# Designing a minibinder against a Snodgrassella Rhs-family protein

The target is an Rhs-family protein from Snodgrassella, possibly a single domain of it.

Target sequence: MPPIASYQYDPFGRRISKTVNGETTYYIYSSSGLLAELDQNGRMRVAYGWKPDSDWGTSPLWQANLSEGQNLKNASYHYLISDHLGTPQLAINSTGEQSWKINSDAFGNSELDANNQITMNLRFPGQYYDAETGLSYNYFRDYDAKTGRYIQSDPIGLAGGINTYGYVGGNPLLYLDIYGLSYWGIVY

Starting binder: DSELKIAKDLIKQLKEYADEASDEYKEIVRALNSDIDENPDPSDTYLKVIINFLRQLKEDAEEEAQ

Backbone model:
């Protein structure tokens, strides 16, 4: 039976919470990306580090996992290694061991490594993977990596491209779309 | 409304510790302050969760100041 899920958003379109089968997660954001995930009791369970003053969602450095009673001082840290777009590919824990790896095609359709020790939900810059739907939250839209398309029409209409569902004009090796509105290239 | 006032008061108290706190702590407090100021009608459930979180941050900050 598929999970029952619901989502809450702020007036600016950021996802402030999701509930999956009665379990709610709350999200806190900075200008550089997702800072923290809280459980429904207000306990921080995940925190993220970003390169200072980086563009939204483009430069993740680490994920900290917190068990009950932990804080950022004694959390489990996982250091992220990303590709040329800023998409995390690998995580290394504090003892130098691989703790998470993902293998993806050009549009982000992916397989997680069978030996992964953690869940890490960051995908293309600005995207957060929702395991309950298989879609990635991308601020103003949701992205389906299996089809390489957004499931909603572009909120800015044809200004974002003539295919209003298309991801980055069909060129995800060179372009990214951090808010789900319009894409821009990484070329020099 | 009364939860909103509690949350804003906790944020004000935590800003008092901001210069002594870690960069991550400062950024979380700043982000929550911005979120609460700019969301005109947050749910009571959301506010109660944020209040619990802010109280935990305050306890952590007070212990580090000891």
């Amino acid at each position: 039976m598929p999970p029952i899920a619901s989502y809450q958003y702020d007036p600016f379109g950021r996802r402030i919470s999701k509930t999956v089968n009665g379990e709610t997660t709350y999200y806190i954001y900075s200008s550089s990306g997702l800072l923290a995930e809280l459980d429904q009791n207000g306990r921080m369970r995940v925190a993220y580090g970003w390169k200072p003053d980086s563009d939204w969602g483009t430069s993740p450095l680490w994920q900290a996992n917190l068990s009950e009673g932990q804080n950022l001082k004694n959390a489990s840290y996982h250091y992220l290694i990303s590709d040329h777009l800023g998409t995390p590919q690998l995580a290394i824990n504090s003892t130098g061991e691989q703790s998470w790896k993902i293998n993806s095609d050009a549009f982000g359709n992916s397989e997680l490594d069978a030996n992964n020790q953690i869940t890490m939900n960051l995908r293309f810059p600005g995207q957060y993977y929702d395991a309950e739907t298989g879609l990635s939250y991308n601020y103003f839209r949701d992205y389906d990596a299996k089809t390489g398309r957004y499931i909603q029409s572009d909120p800015i209409g044809l200004a974002g491209g003539i295919n209003t569902y298309g991801y980055v004009g069909g060129n995800p090796l060179l372009y990214l779309d951090i808010y789900g509105l319009s894409y821009w290239g990484i070329v020099y | 409304d009364s939860e909103l006032k509690i949350a804003k008061d906790l944020i004000k108290q935590l800003k008092e510790y901001a210069d002594e706190a870690s960069d991550e702590y400062k950024e979380i407090v700043r982000a929550l302050n911005s979120d609460i100021d700019e969301n005109p009608d947050p749910s009571d459930t959301y506010l109660k969760v944020i209040i619990n979180f802010l109280r935990q941050l305050k306890e952590d900050a007070e212990e580090e100041a000891q």

Every structure and outcome here is a computed prediction, with no assay behind it.

## Helix 2 and its surroundings

Trial 1 makes A31E and P40I in the binder, and the predicted effect is negative. A31, in helix 2, only grazes the target, whereas E31 hydrogen-bonds to target S31 and rests against target S30. However, the pose shifts, and binder E27 loses its hold on target S30 and L35. Loop position 40 makes no steady contact either way. The glutamate may need too much room, though losing proline could also matter.

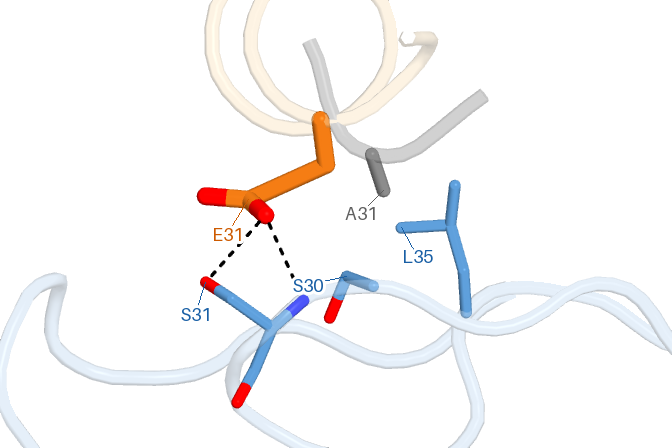
A31E beside target S30, S31 and L35, with the old binder laid onto the new pose (old side chain gray, new orange, target residues blue). These views use one predicted model apiece and draw its polar contacts as dashes; the text counts only contacts that most of the models share.

Trial 2, L32F with N39Y, underperforms in silico. F32 meets target I28 just as leucine does, while loop position 39 trades a light touch on target P11 for packing against target D10. The contacts offer no clear cause, and the starting design remains the incumbent.

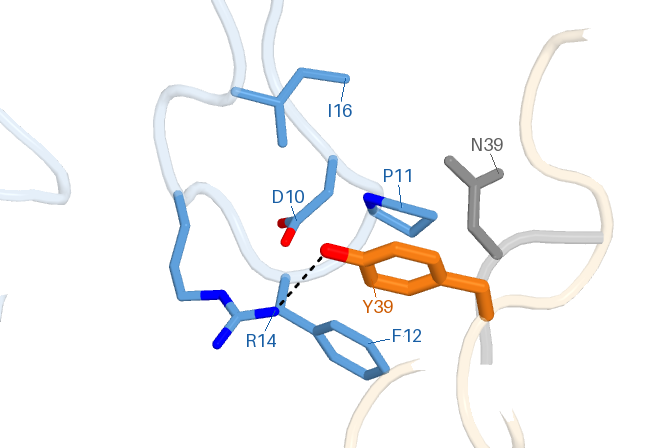
N39Y with target D10, P11, F12, R14 and I16.

With T45D and A61V in trial 3, the modelled interface improves. Both lie in helix 3: position 45 brushes target Y26 before and after, and position 61 has no steady target contact. The contacts leave the gain unexplained, and both mutations carry forward.

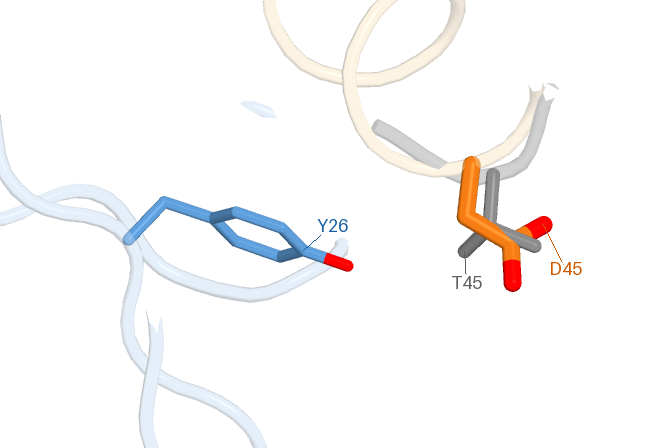
T45D beside target Y26.

Trial 4 adds A18Y and I28L and outperforms the incumbent in silico. Position 18, in helix 1, stays clear of the interface. In helix 2, L28 keeps isoleucine's contact with target L35 and also reaches target M44. Leucine branches farther from the backbone, which may suit this hydrophobic surface, although its contribution is not isolated. Both are kept.

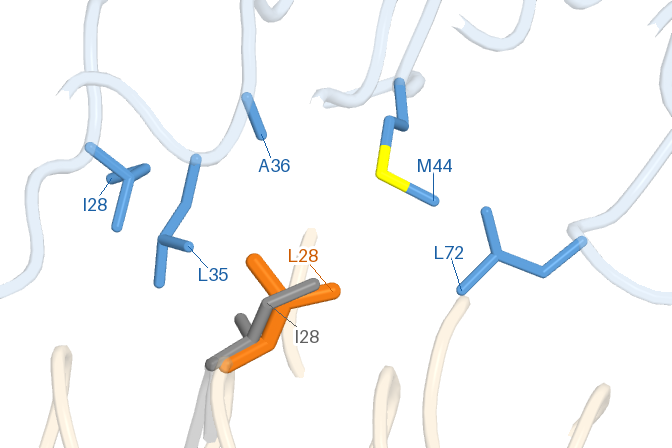
I28L among target I28, L35, A36, M44 and L72.

For Y25I and L32V, in trial 5, the predicted effect is positive. Y25 packs against target L72 and hydrogen-bonds to its backbone, while I25 scarcely reaches it. V32 preserves the contact with target I28. Smaller side chains may let helix 2 sit more comfortably, even at the cost of a hydrogen bond. The pair joins the incumbent.

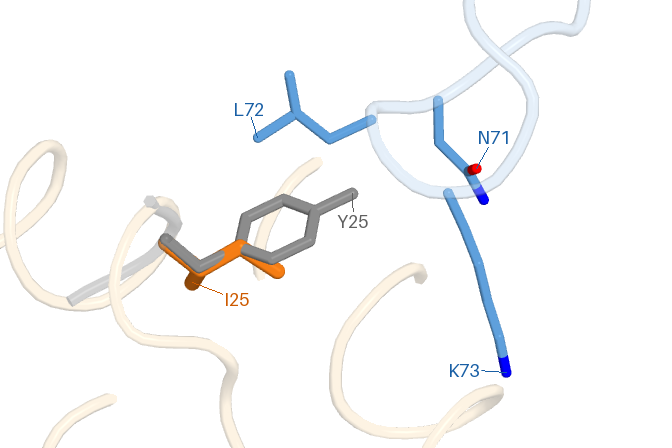
Y25I near target N71, L72 and K73.

## Helix 3 at the target's L38 patch

Trial 6 combines N52W and F53Q, and the modelled interface deteriorates sharply. In the incumbent, N52 hydrogen-bonds to the backbone of target N41, and F53 lies against target L38, G42 and M44. The variant has no reliable predicted pose. Replacing a small polar group with a bulky ring, and a hydrophobic ring with an amide, plausibly spoils both interactions.

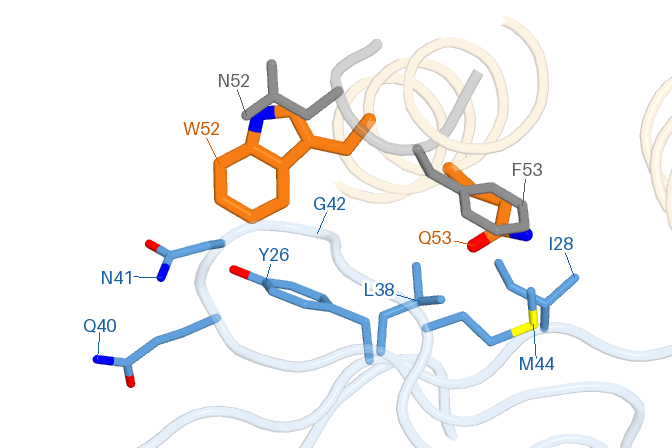
N52W and F53Q with target Y26, I28, L38, Q40, N41, G42 and M44.

In trial 7, I25F with F53V underperforms in silico. F25 makes as little contact with target L72 as isoleucine. V53 touches target I28 and L38 but gives up G42 and M44. The binder shifts, separating its Y46 from target Y26 and its V32 from target I28. Valine is hydrophobic, but perhaps too short to span the patch.

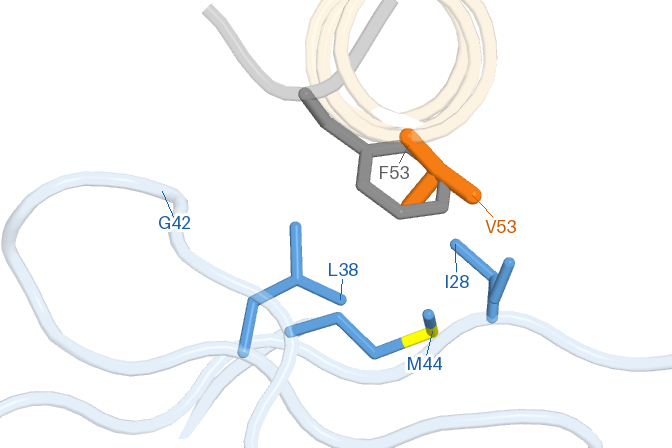
F53V with target I28, L38, G42 and M44.

## Around the target's F12 and R14

Trial 8 introduces E38N and E64D, with essentially no predicted effect. At the end of helix 2, N38 packs against target F12 as glutamate does. D64, in helix 3, turns a faint contact with target K73 into a salt bridge. That charge pair brings no evident net benefit, and the incumbent stays.

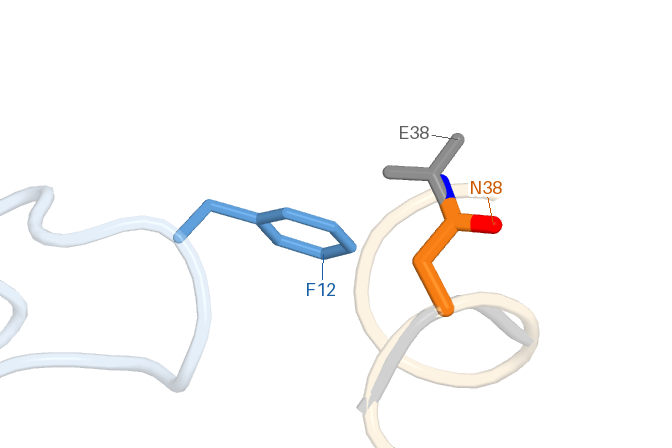
E38N beside target F12.

The modelled interface deteriorates in trial 9, with N39K and N52H. Position 39 leaves target P11 for F12 and R14, putting lysine's positive charge close to arginine's. H52 loses the hydrogen bond to target N41, and the pose moves. Charge repulsion and the missing bond are both plausible causes.

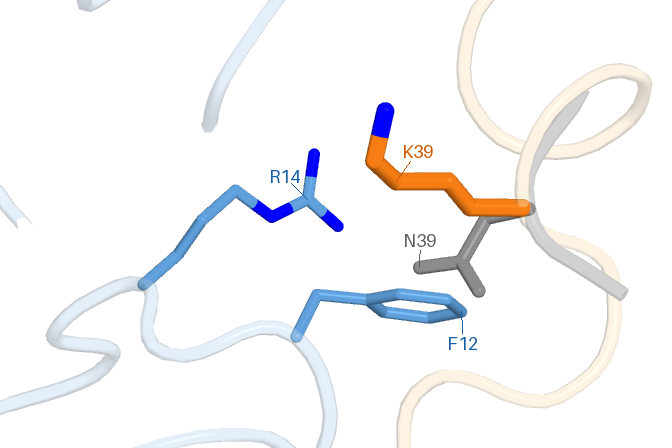
N39K near target F12 and R14, with the old binder laid onto the new pose.

Trial 10 pairs E38Q with F53Y, and the predicted effect is strongly negative. Q38 leaves target F12 and only skims target S31. Y53 contacts target I28, A36, L38 and M44, but not G42. Along helix 3, binder Y46, V49 and N52 lose their contacts with target Y26, Q40 and N41, respectively. Tyrosine's hydroxyl may be hard to accommodate on this nonpolar surface.

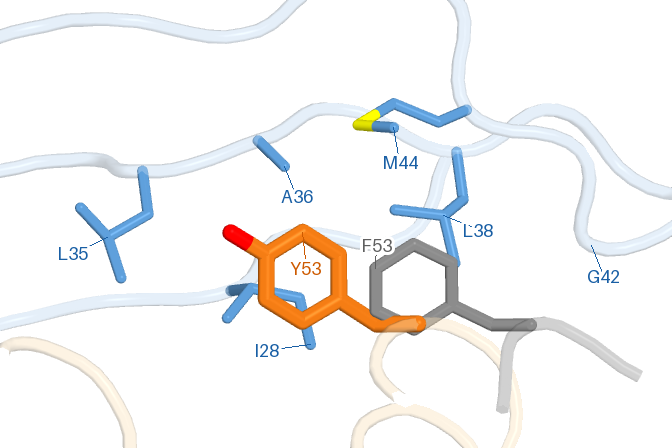
F53Y among target I28, L35, A36, L38, G42 and M44.

D37R and E38K leave trial 11 level with the incumbent in silico. Position 37 has no lasting target contact with either residue, and K38 still leans on target F12. Tolerance of this charge reversal suggests that the contact relies on the side chain's carbon atoms more than its charge.

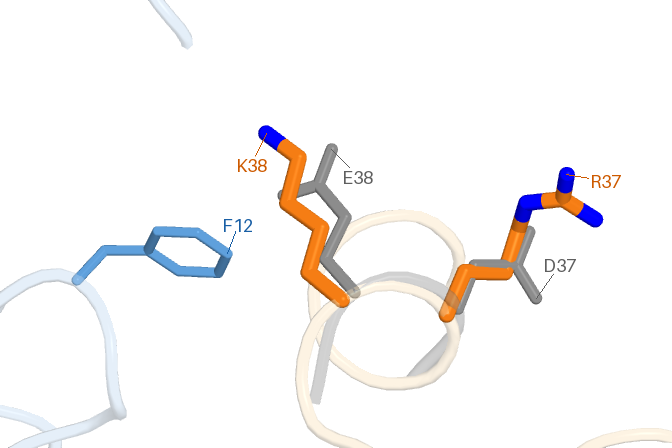
D37R and E38K near target F12.

Trial 12 makes D35I and E38N, and the modelled interface holds about steady. I35 gives up aspartate's salt bridge with target R14 and merely grazes target I28. N38 hardly touches target F12, and binder V32 loses target I28. Despite its complementary charges, the bridge appears dispensable here. The incumbent is unchanged.

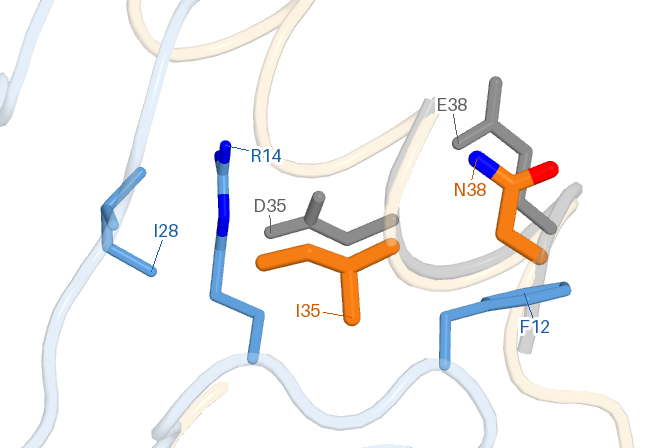
D35I and E38N with target F12, R14 and I28.

## Where helices 2 and 3 meet the target

In trial 13, A31Q with F53Y underperforms by a wide margin in silico. Q31 replaces alanine's light contacts with a hydrogen bond to target S30 and packing on target S30 and L35. Y53 again gains target I28 and A36 while losing G42. The pose shifts, and binder E27, L28 and V32 each lose a contact. Two large losses with different partners point toward the tyrosine, though Q31 may contribute.

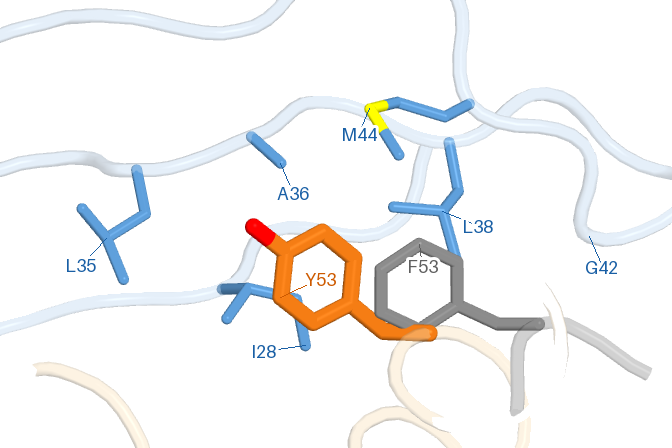
F53Y with target I28, L35, A36, L38, G42 and M44.

Trial 14, S43A with F53R, makes the modelled interface deteriorate severely. Loop position 43 goes from no steady contact to brushing target Q8. R53 keeps target L38 and hydrogen-bonds to the backbone of target G42, but loses target M44. Binder D45 gains hydrogen bonds to target Q8 and Y26, yet these apparently cannot offset putting a charge on the hydrophobic patch.

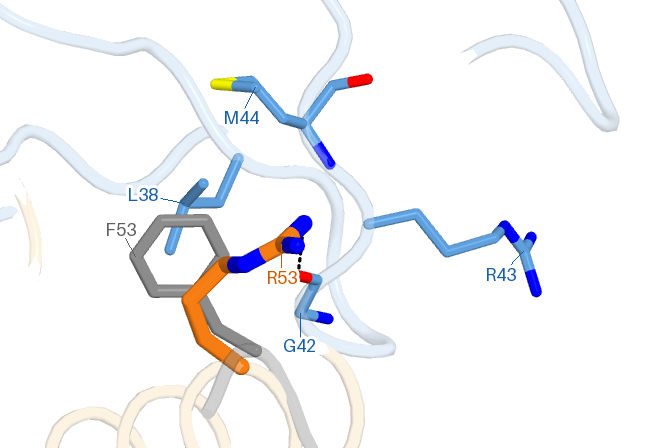
F53R beside target L38, G42, R43 and M44.

The predicted effect of D45E and D60W, in trial 15, is roughly neutral. The longer E45 reaches target Y26 with a hydrogen bond. W60 extends aspartate's contact with target N71 to target M44, L66 and L72, while binder V49 loses target Q40. The broader contact yields no clear net gain, so neither mutation is kept.

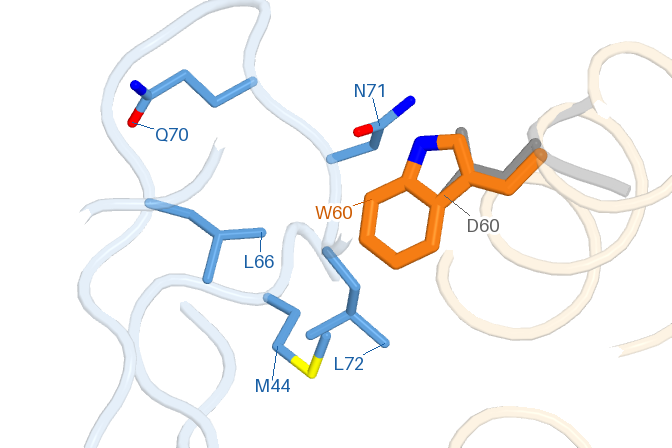
D60W among target M44, L66, Q70, N71 and L72.

Trial 16 makes V32L and Q56A, and the predicted effect is heavily negative. Position 32 moves from target I28 to L35, while A56, like glutamine, touches target R43. The binder shifts, and its Y46 and V49 lose target Y26 and Q40. Leucine may crowd helix 2, consistent with trial 5, but shortening Q56 could also be responsible.

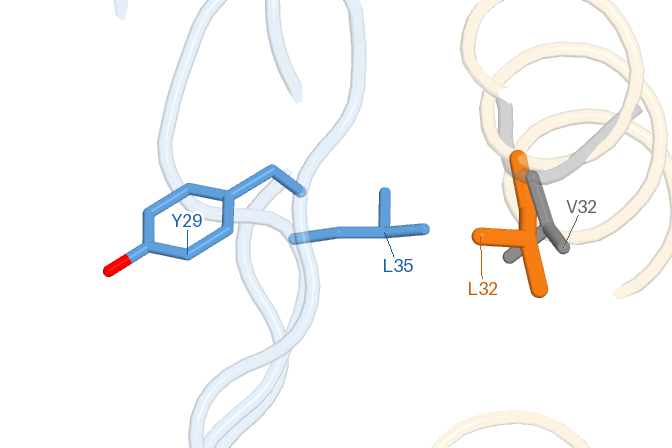
V32L near target Y29 and L35, with the old binder laid onto the new pose.

## What the target wants

The best design comes from trial 5 and carries A18Y, Y25I, I28L, L32V, T45D and A61V. It far outperforms the start in silico, and its interface is confidently predicted.

Final binder: DSELKIAKDLIKQLKEYYDEASDEIKELVRAVNSDIDENPDPSDDYLKVIINFLRQLKEDVEEEAQ

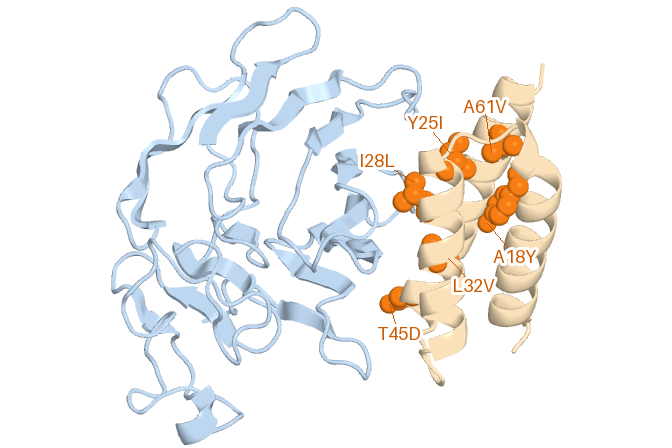
The final complex, with the target pale blue, the binder pale orange and side chains that differ from the start as orange spheres.

The predictions favor a hydrophobic core, with binder F53 against target L38, G42 and M44, binder L28 against target L35 and M44, and compact binder V32 against target I28. Every variant replacing F53 fares worse, although each includes a second mutation.

Helix 3 also supplies aromatic Y46 against target I16 and Y26, V49 against target Y26 and Q40, and N52's amide for the backbone of target N41. Binder E27's contact with target L35 repeatedly disappears in shifted, poorer models. Binder positions 35, 37, 38, 45, 60 and 64 look more permissive.

The models argue against smaller or more polar residues at binder position 53 and, more tentatively, against longer side chains at 31 and 32, a positive charge near target R14, and giving up N52. Extra hydrogen bonds or salt bridges at the edges show no predicted advantage over keeping the core in place.